Researcher: The target is a DUF306 domain-containing protein from Frischella.

Target sequence: MRSKCMKNVFYLLMILTGTILLSGCDDKDKTDIMKEELQHHRFLLVKANGENVAPEKQAFIEFSEKLTFNGKMCNTFFGEASLNKDTITSKNLSSTQKYCSDDQQLNKLDGIVSDLFTNGAKVKIKHDYDTTYLELSNKSNELHFEVKDLM

Starting binder: DDSYENFNPAIEFYDEDDGEEYALFLSFRYDKKKDEPEIKSVWLMDEGDDYEFSKASIENVKIKKVTEDYVELSYKDGDKTYDFKSKLKKYKQ

Co-folded model of the target and the binder:
């Protein structure tokens, strides 16, 4: 079933869908589903603006209950997110102020995280076999993560 | 909006007793007319413990001075007291 919030409810062959549908035919349900997908997970960054990010860099973002988030690119950061449907933003992103002289990609990633959270980003979650992927994107930047919860 | 400003400085520091680096994340609101800071939250991250992130007591932080450019504060961690001076960002694009 390919659930879309606004489906016809005729009992047609396409119908099995959306059943139930919990889904979320309203904005609050979609927000709640997205919150559950984010919270209590650590997401390892694997690609930024089309460039691979080496896993040994351990660049990550983690979400807690009530969507506080923390992570590290070059600098360590924290914030409290607001989520409206699939758009995430933060008004209180805070970050340490060091410079990674040996890794310019990490320095750039600090700015990308700041842009996504301060200007707002679309959240996409994809489950593919045994892996969960997270995408955060807006007009300017796009980050791709995969879940790394086991530690 | 003229009378209040919100700030979110972060301060890295080193604890000699456990050999680990920490980051203190402070959120506070400043009333310019009354010259009064109000701490909204304090969070501590332990980089040496897999970036463990926890809420700290607001009462362990005292803001001593707020200017356009920096904040001076103390942070009490048990029987230790740290004194910090942290740049307040004027970063606007």
């Amino acid at each position: 079933m390919r659930s879309k919030c606004m489906k016809n409810v005729f009992y047609l062959l396409m119908i099995l869908t959306g059943t139930i549908l919990l889904s979320g035919c309203d904005d609050k349900d979609k927000t709640d589903i997205m919150k559950e997908e984010l919270q209590h997970h650590r997401f390892l960054l694997v690609k930024a603006n089309g460039e691979n990010v080496a896993p040994e860099k351990q660049a990550f973002i983690e979400f807690s209950e009530k969507l506080t988030f923390n992570g590290k690119m070059c600098n360590t950061f924290f914030g409290e997110a607001s989520l409206n449907k699939d758009t995430i933003t933060s008004k209180n992103l805070s970050s340490t102020q060091k410079y990674c002289s040996d890794d310019q990609q990490l320095n750039k990633l600090d700015g990308i995280v700041s842009d996504l959270f301060t200007n707002g980003a679309k959240v996409k979650i994809k489950h593919d076999y045994d892996t969960t992927y997270l995408e955060l994107s807006n007009k300017s930047n796009e980050l791709h993560f995969e879940v790394k919860d086991l530690m | 909006d003229d009378s209040y400003e919100n700030f979110n400085p972060a301060i890295e520091f080193y604890d000699e007793d456990d050999g680990e680096e920490y980051a203190l994340f402070l959120s506070f609101r400043y009333d310019k007319k009354k010259d009064e800071p109000e701490i909204k939250s304090v969070w501590l991250m332990d980089e040496g413990d897999d970036y463990e992130f926890s809420k700290a007591s607001i009462e362990n932080v005292k803001i001593k001075k707020v200017t356009e450019d920096y904040v001076e504060l103390s942070y009490k961690d048990g029987d230790k007291t740290y004194d910090f001076k942290s740049k307040l960002k004027k970063y606007k694009q």

Modeller: The structures and outcomes here are all computed predictions, not measurements.

Researcher: The binder's Ala10, in strand 2, rests against target Ser95 and Thr96. Does alanine 10 to tyrosine leave binding better or worse?

Modeller: Far worse, by prediction. The binder can no longer be placed reliably, probably because the ring needs more room than this spot offers.

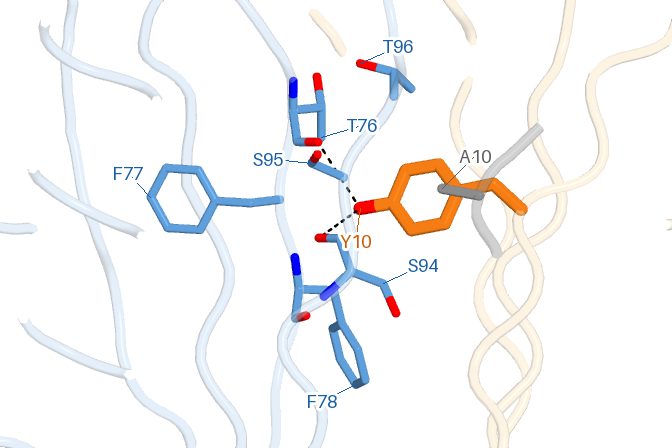
Alanine 10 to tyrosine, with the old side chain gray, the new one orange and target residues, including Ser95 and Thr96, blue. The close-ups each come from a single predicted structure, whose polar contacts are dashed; a bond that most other predictions lack is treated as absent in the text.

Researcher: At the same spot, is alanine 10 to leucine an improvement or a regression?

Modeller: A large predicted regression, again without a trustworthy pose. Even a medium-sized side chain seems to crowd the target's loop.

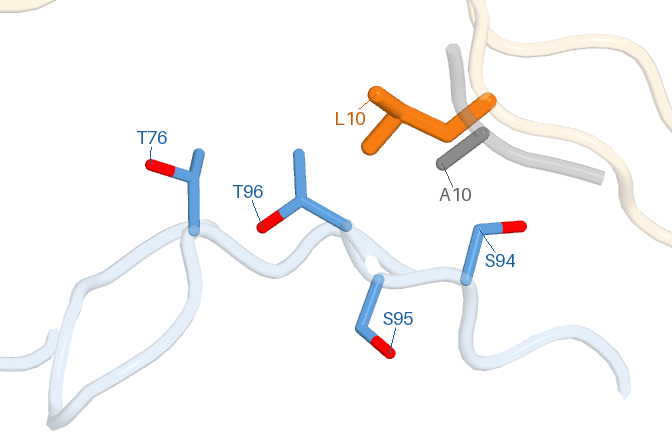
Alanine 10 to leucine, near target Ser94, Ser95 and Thr96.

Researcher: Binder Phe25, in strand 3, contacts target Thr76, Phe77, Phe78 and Ser94. Does phenylalanine 25 to tryptophan weaken binding?

Modeller: Yes, predicted binding falls sharply. No dependable arrangement emerges, suggesting that the larger double ring doesn't fit.

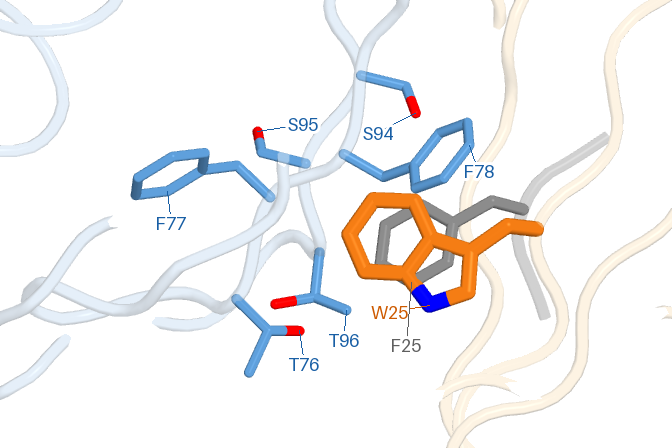
Phenylalanine 25 to tryptophan, near target Thr76, Phe77 and Phe78.

Researcher: What would you anticipate from phenylalanine 25 to leucine, against that same patch?

Modeller: A steep decline in modelled binding. The binder's placement becomes uncertain, perhaps because leucine cannot cover the surface that the flat ring does.

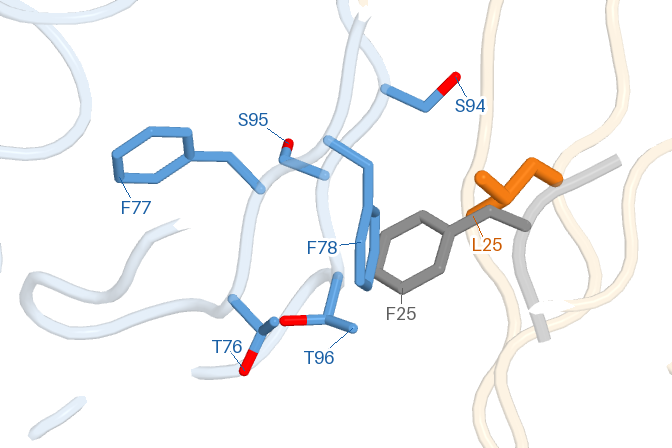
Phenylalanine 25 to leucine, near target Thr76, Phe77 and Phe78.

Researcher: Asp50, in a binder loop, makes a salt bridge and a backbone hydrogen bond with target Arg42. How does aspartate 50 to tyrosine alter the interaction?

Modeller: The predicted interaction is diminished. Tyrosine gives up both links and leans on target Met151, while binder Glu12 loses its salt bridge to target Lys98. Removing the negative charge beside arginine is a plausible cause.

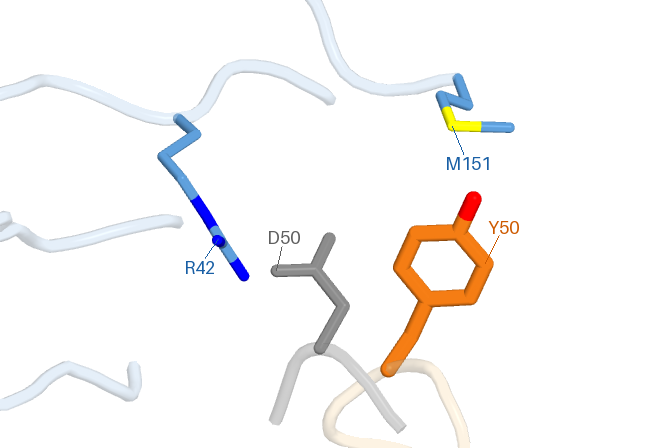
Aspartate 50 to tyrosine, with target Arg42 and Met151.

Researcher: Back at the ring facing target Thr76 through Phe78, is binding better or worse with phenylalanine 25 to tyrosine?

Modeller: It is predicted to be far worse, with no reliable docking. Tyrosine adds only a hydroxyl, which may lack space or a hydrogen-bonding partner here.

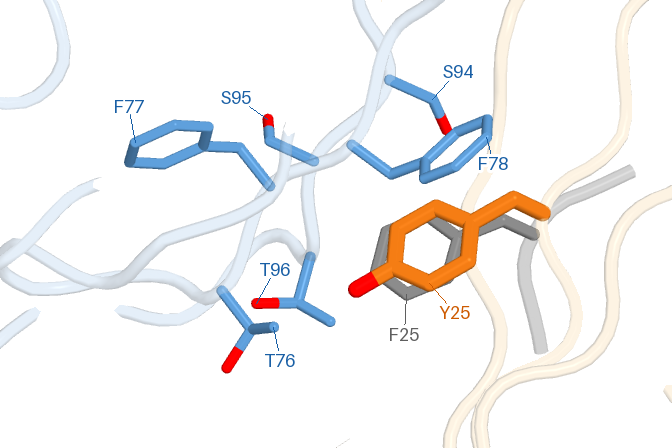
Phenylalanine 25 to tyrosine, near target Thr76, Phe77 and Phe78.

Researcher: Binder Ser27, in strand 3, has no lasting contact with the target. Is serine 27 to lysine an improvement or a regression?

Modeller: A predicted improvement, and this variant replaces the starting design as the baseline. Lysine forms a salt bridge with target Glu80, so its reach and positive charge probably help. Binder Tyr91 also meets target Asn92.

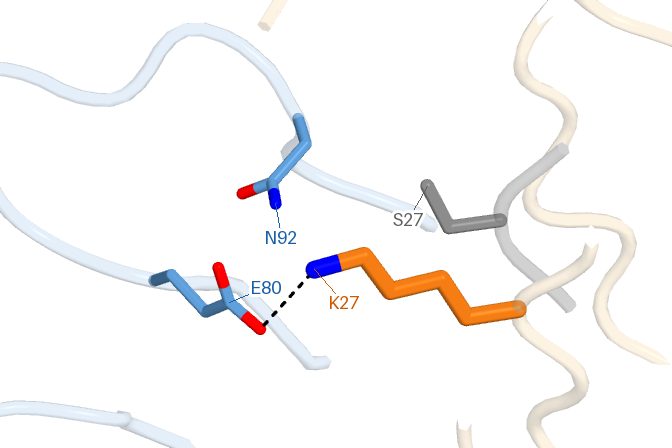
Serine 27 to lysine, with target Glu80 and Asn92.

Researcher: Binder Phe53, in strand 5, lies against target Asn70 and Phe78. Does phenylalanine 53 to glutamate weaken binding?

Modeller: Yes, greatly, in the prediction. Glutamate finds no stable partner, the binder shifts, and its Tyr51 leaves target Phe60 and Lys72. A charged group is probably a poor substitute for a ring beside target Phe78.

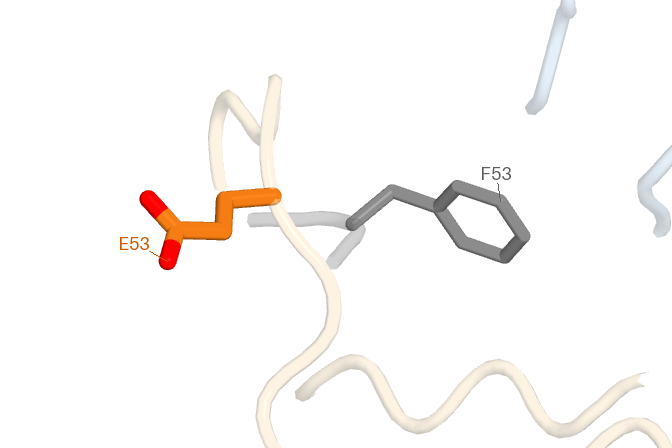
Phenylalanine 53 to glutamate, with the earlier binder overlaid on the variant's pose.

Researcher: Binder Phe25 still touches target Thr76, Phe77, Phe78 and Ser94. What would you expect from phenylalanine 25 to leucine on this baseline?

Modeller: A large predicted decline. Leucine keeps target Thr76 and Phe78 but misses Phe77 and Ser94, supporting the idea that it covers too little of the patch.

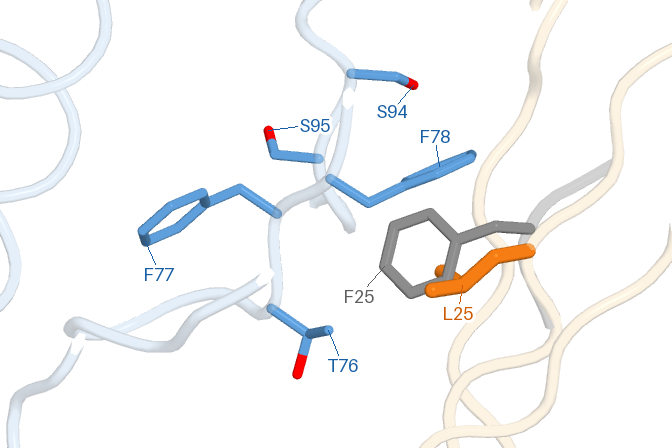
Phenylalanine 25 to leucine, with target Thr76, Phe77, Phe78 and Ser94.

Researcher: Binder Glu52, in strand 5, makes no consistent target contact. How does glutamate 52 to arginine alter the interaction?

Modeller: The computed interaction is enhanced, and the mutation joins the baseline. Binder Ala23 now touches target Thr76, but arginine has no regular partner either, so the contacts don't clearly explain the gain.

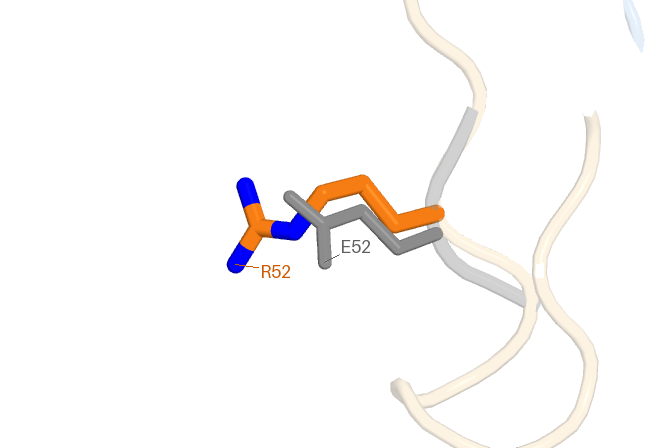
Glutamate 52 to arginine, with no target residue close enough to draw.

Researcher: Gln93, at the binder's tail, has no settled contact with the target. Would glutamine 93 to asparagine mature affinity?

Modeller: No, predicted affinity stays about flat, and the baseline keeps glutamine. The shorter amide only grazes target Lys91, probably too lightly to matter.

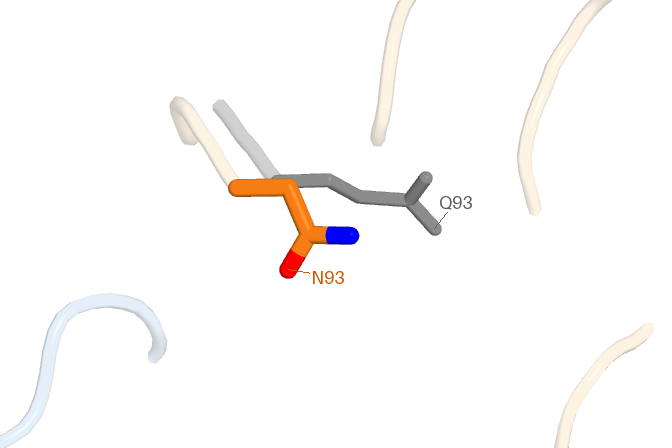
Glutamine 93 to asparagine, with no target residue within drawing range.

Researcher: Binder Trp43, in strand 4, sits against target Phe78. Does tryptophan 43 to asparagine leave binding better or worse?

Modeller: Neither; modelled binding looks about equal, and tryptophan stays. Asparagine still reaches target Phe78, which suggests that the large ring is dispensable.

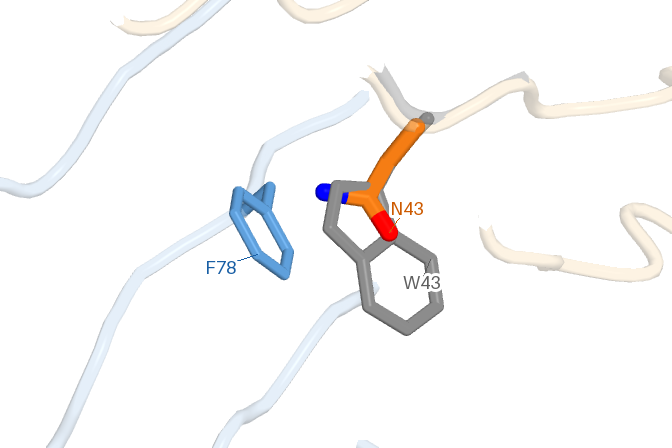
Tryptophan 43 to asparagine, beside target Phe78.

Researcher: Binder Lys27 has its salt bridge to target Glu80. Is lysine 27 to leucine an improvement or a regression?

Modeller: A predicted improvement, so leucine enters the baseline. It nestles against target Phe78 and Glu80, while binder Lys40 takes over the salt bridge. The likely benefit is added hydrophobic contact with the charge pairing preserved, although binder Glu12 loses its bridge to target Lys98.

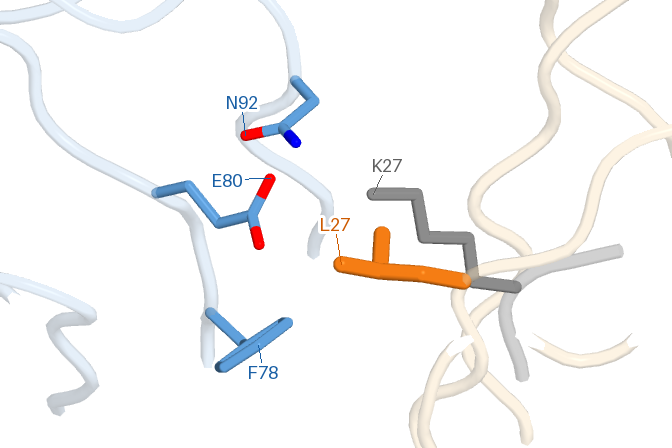
Lysine 27 to leucine, with target Phe78, Glu80 and Asn92.

Researcher: Returning to the ring against target Asn70 and Phe78, does phenylalanine 53 to threonine weaken binding?

Modeller: Yes, it is predicted to. Threonine touches target Asn70 and hydrogen-bonds to it, but both it and binder Leu27 are out of contact with target Phe78. The new bond apparently cannot repay the lost packing.

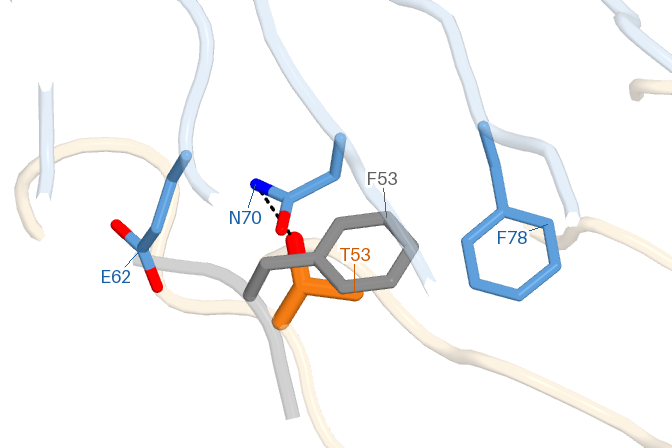
Phenylalanine 53 to threonine, with target Glu62, Asn70 and Phe78.

Researcher: Asn8, in a binder loop, hydrogen-bonds to the backbone of target Asn92, and meets target Ser94 through packing and a backbone hydrogen bond. What would you anticipate from asparagine 8 to valine?

Modeller: A decline in expected binding. Valine keeps the Ser94 links and touches target Phe78 and Asn92, but its side chain cannot hydrogen-bond. That may be the cost, along with the loss of binder Lys40's bridge to target Glu80.

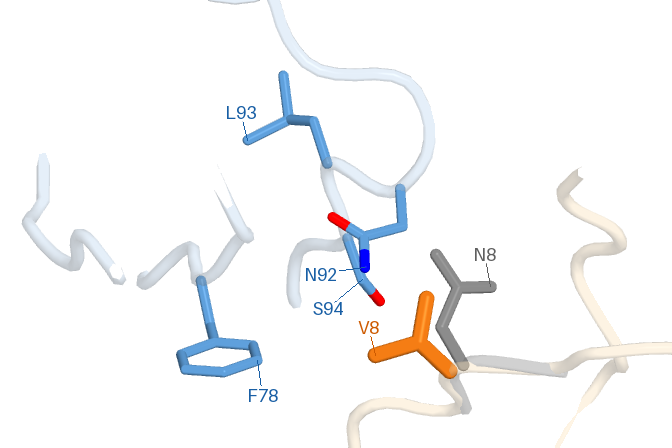
Asparagine 8 to valine, with target Phe78, Asn92 and Ser94.

Researcher: Binder Gln93 now brushes target Lys91. How does glutamine 93 to asparagine alter the interaction in this trial?

Modeller: The predicted interaction is essentially unaltered, so glutamine remains. Asparagine makes the same glancing contact, which probably contributes little.

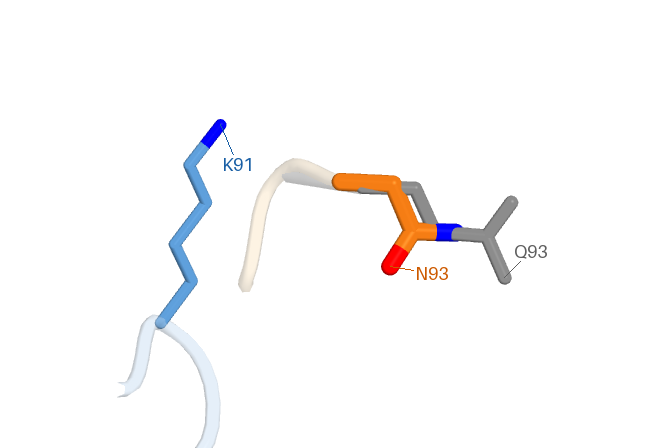
Glutamine 93 to asparagine, beside target Lys91.

Researcher: Pro9, in a binder loop, has no persistent target contact in the baseline. Would proline 9 to alanine mature affinity?

Modeller: No, computed affinity stays roughly level, and proline is kept. Alanine skims target Ser94. Binder Asn8 loses its backbone bond to that serine while binder Glu12 regains its bridge to target Lys98, and these changes may offset each other.

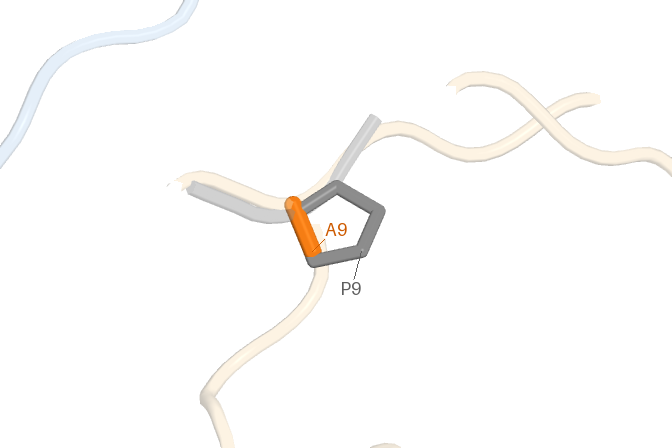
Proline 9 to alanine, with no target residue near enough to show.

Researcher: Binder Ala10 now rests on target Ser95. Does alanine 10 to glycine leave binding better or worse?

Modeller: Worse, by prediction. Glycine only brushes target Ser94, Ser95 and Thr96, and binder Leu27 and Lys40 lose target Glu80. Removing the methyl group may leave a gap or loosen the strand.

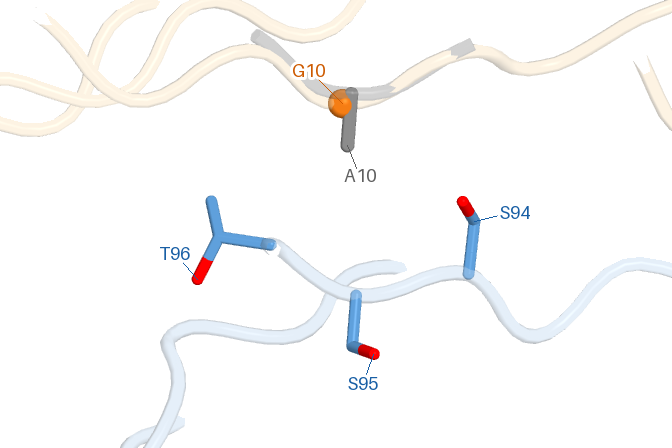
Alanine 10 to glycine, with target Ser94, Ser95 and Thr96.

Researcher: Which design comes out best overall?

Modeller: The one carrying serine 27 to leucine, reached by way of lysine, and glutamate 52 to arginine. It is predicted to bind far better than the start, with a confidently modelled interface.

Final sequence: DDSYENFNPAIEFYDEDDGEEYALFLLFRYDKKKDEPEIKSVWLMDEGDDYRFSKASIENVKIKKVTEDYVELSYKDGDKTYDFKSKLKKYKQ

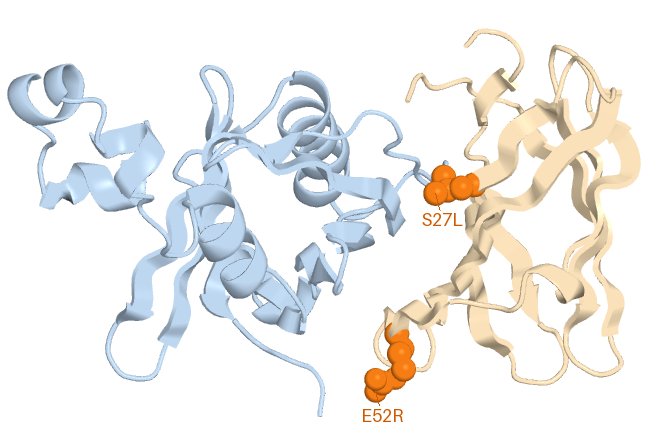
The final complex, with the target pale blue, the binder pale orange and the changed side chains, Leu27 and Arg52, as orange spheres.

Researcher: What does this target want from a binder?

Modeller: The predictions favor a closely fitted hydrophobic patch around target Phe78. On the binder, that means phenylalanine at 25, also covering target Thr76 and Phe77; phenylalanine at 53, also meeting target Asn70; and leucine at 27. Binder position 10 suits alanine, whose methyl group lies against target Ser95.

Around that patch, they favor polar links: binder Asn8 with target Asn92 and Ser94, binder Asp50 with target Arg42, and a binder lysine, here Lys40, with target Glu80. Binder Tyr51 also lies against target Phe60 and Lys72, though no trial mutates it or Lys40. Arginine is preferred to glutamate at binder position 52 for unclear reasons, while positions 9, 43 and 93 tolerate the replacements tried.

The predictions argue against bulk or glycine at binder position 10; leucine, tyrosine or tryptophan at 25; glutamate or threonine at 53; valine at 8; and tyrosine at 50.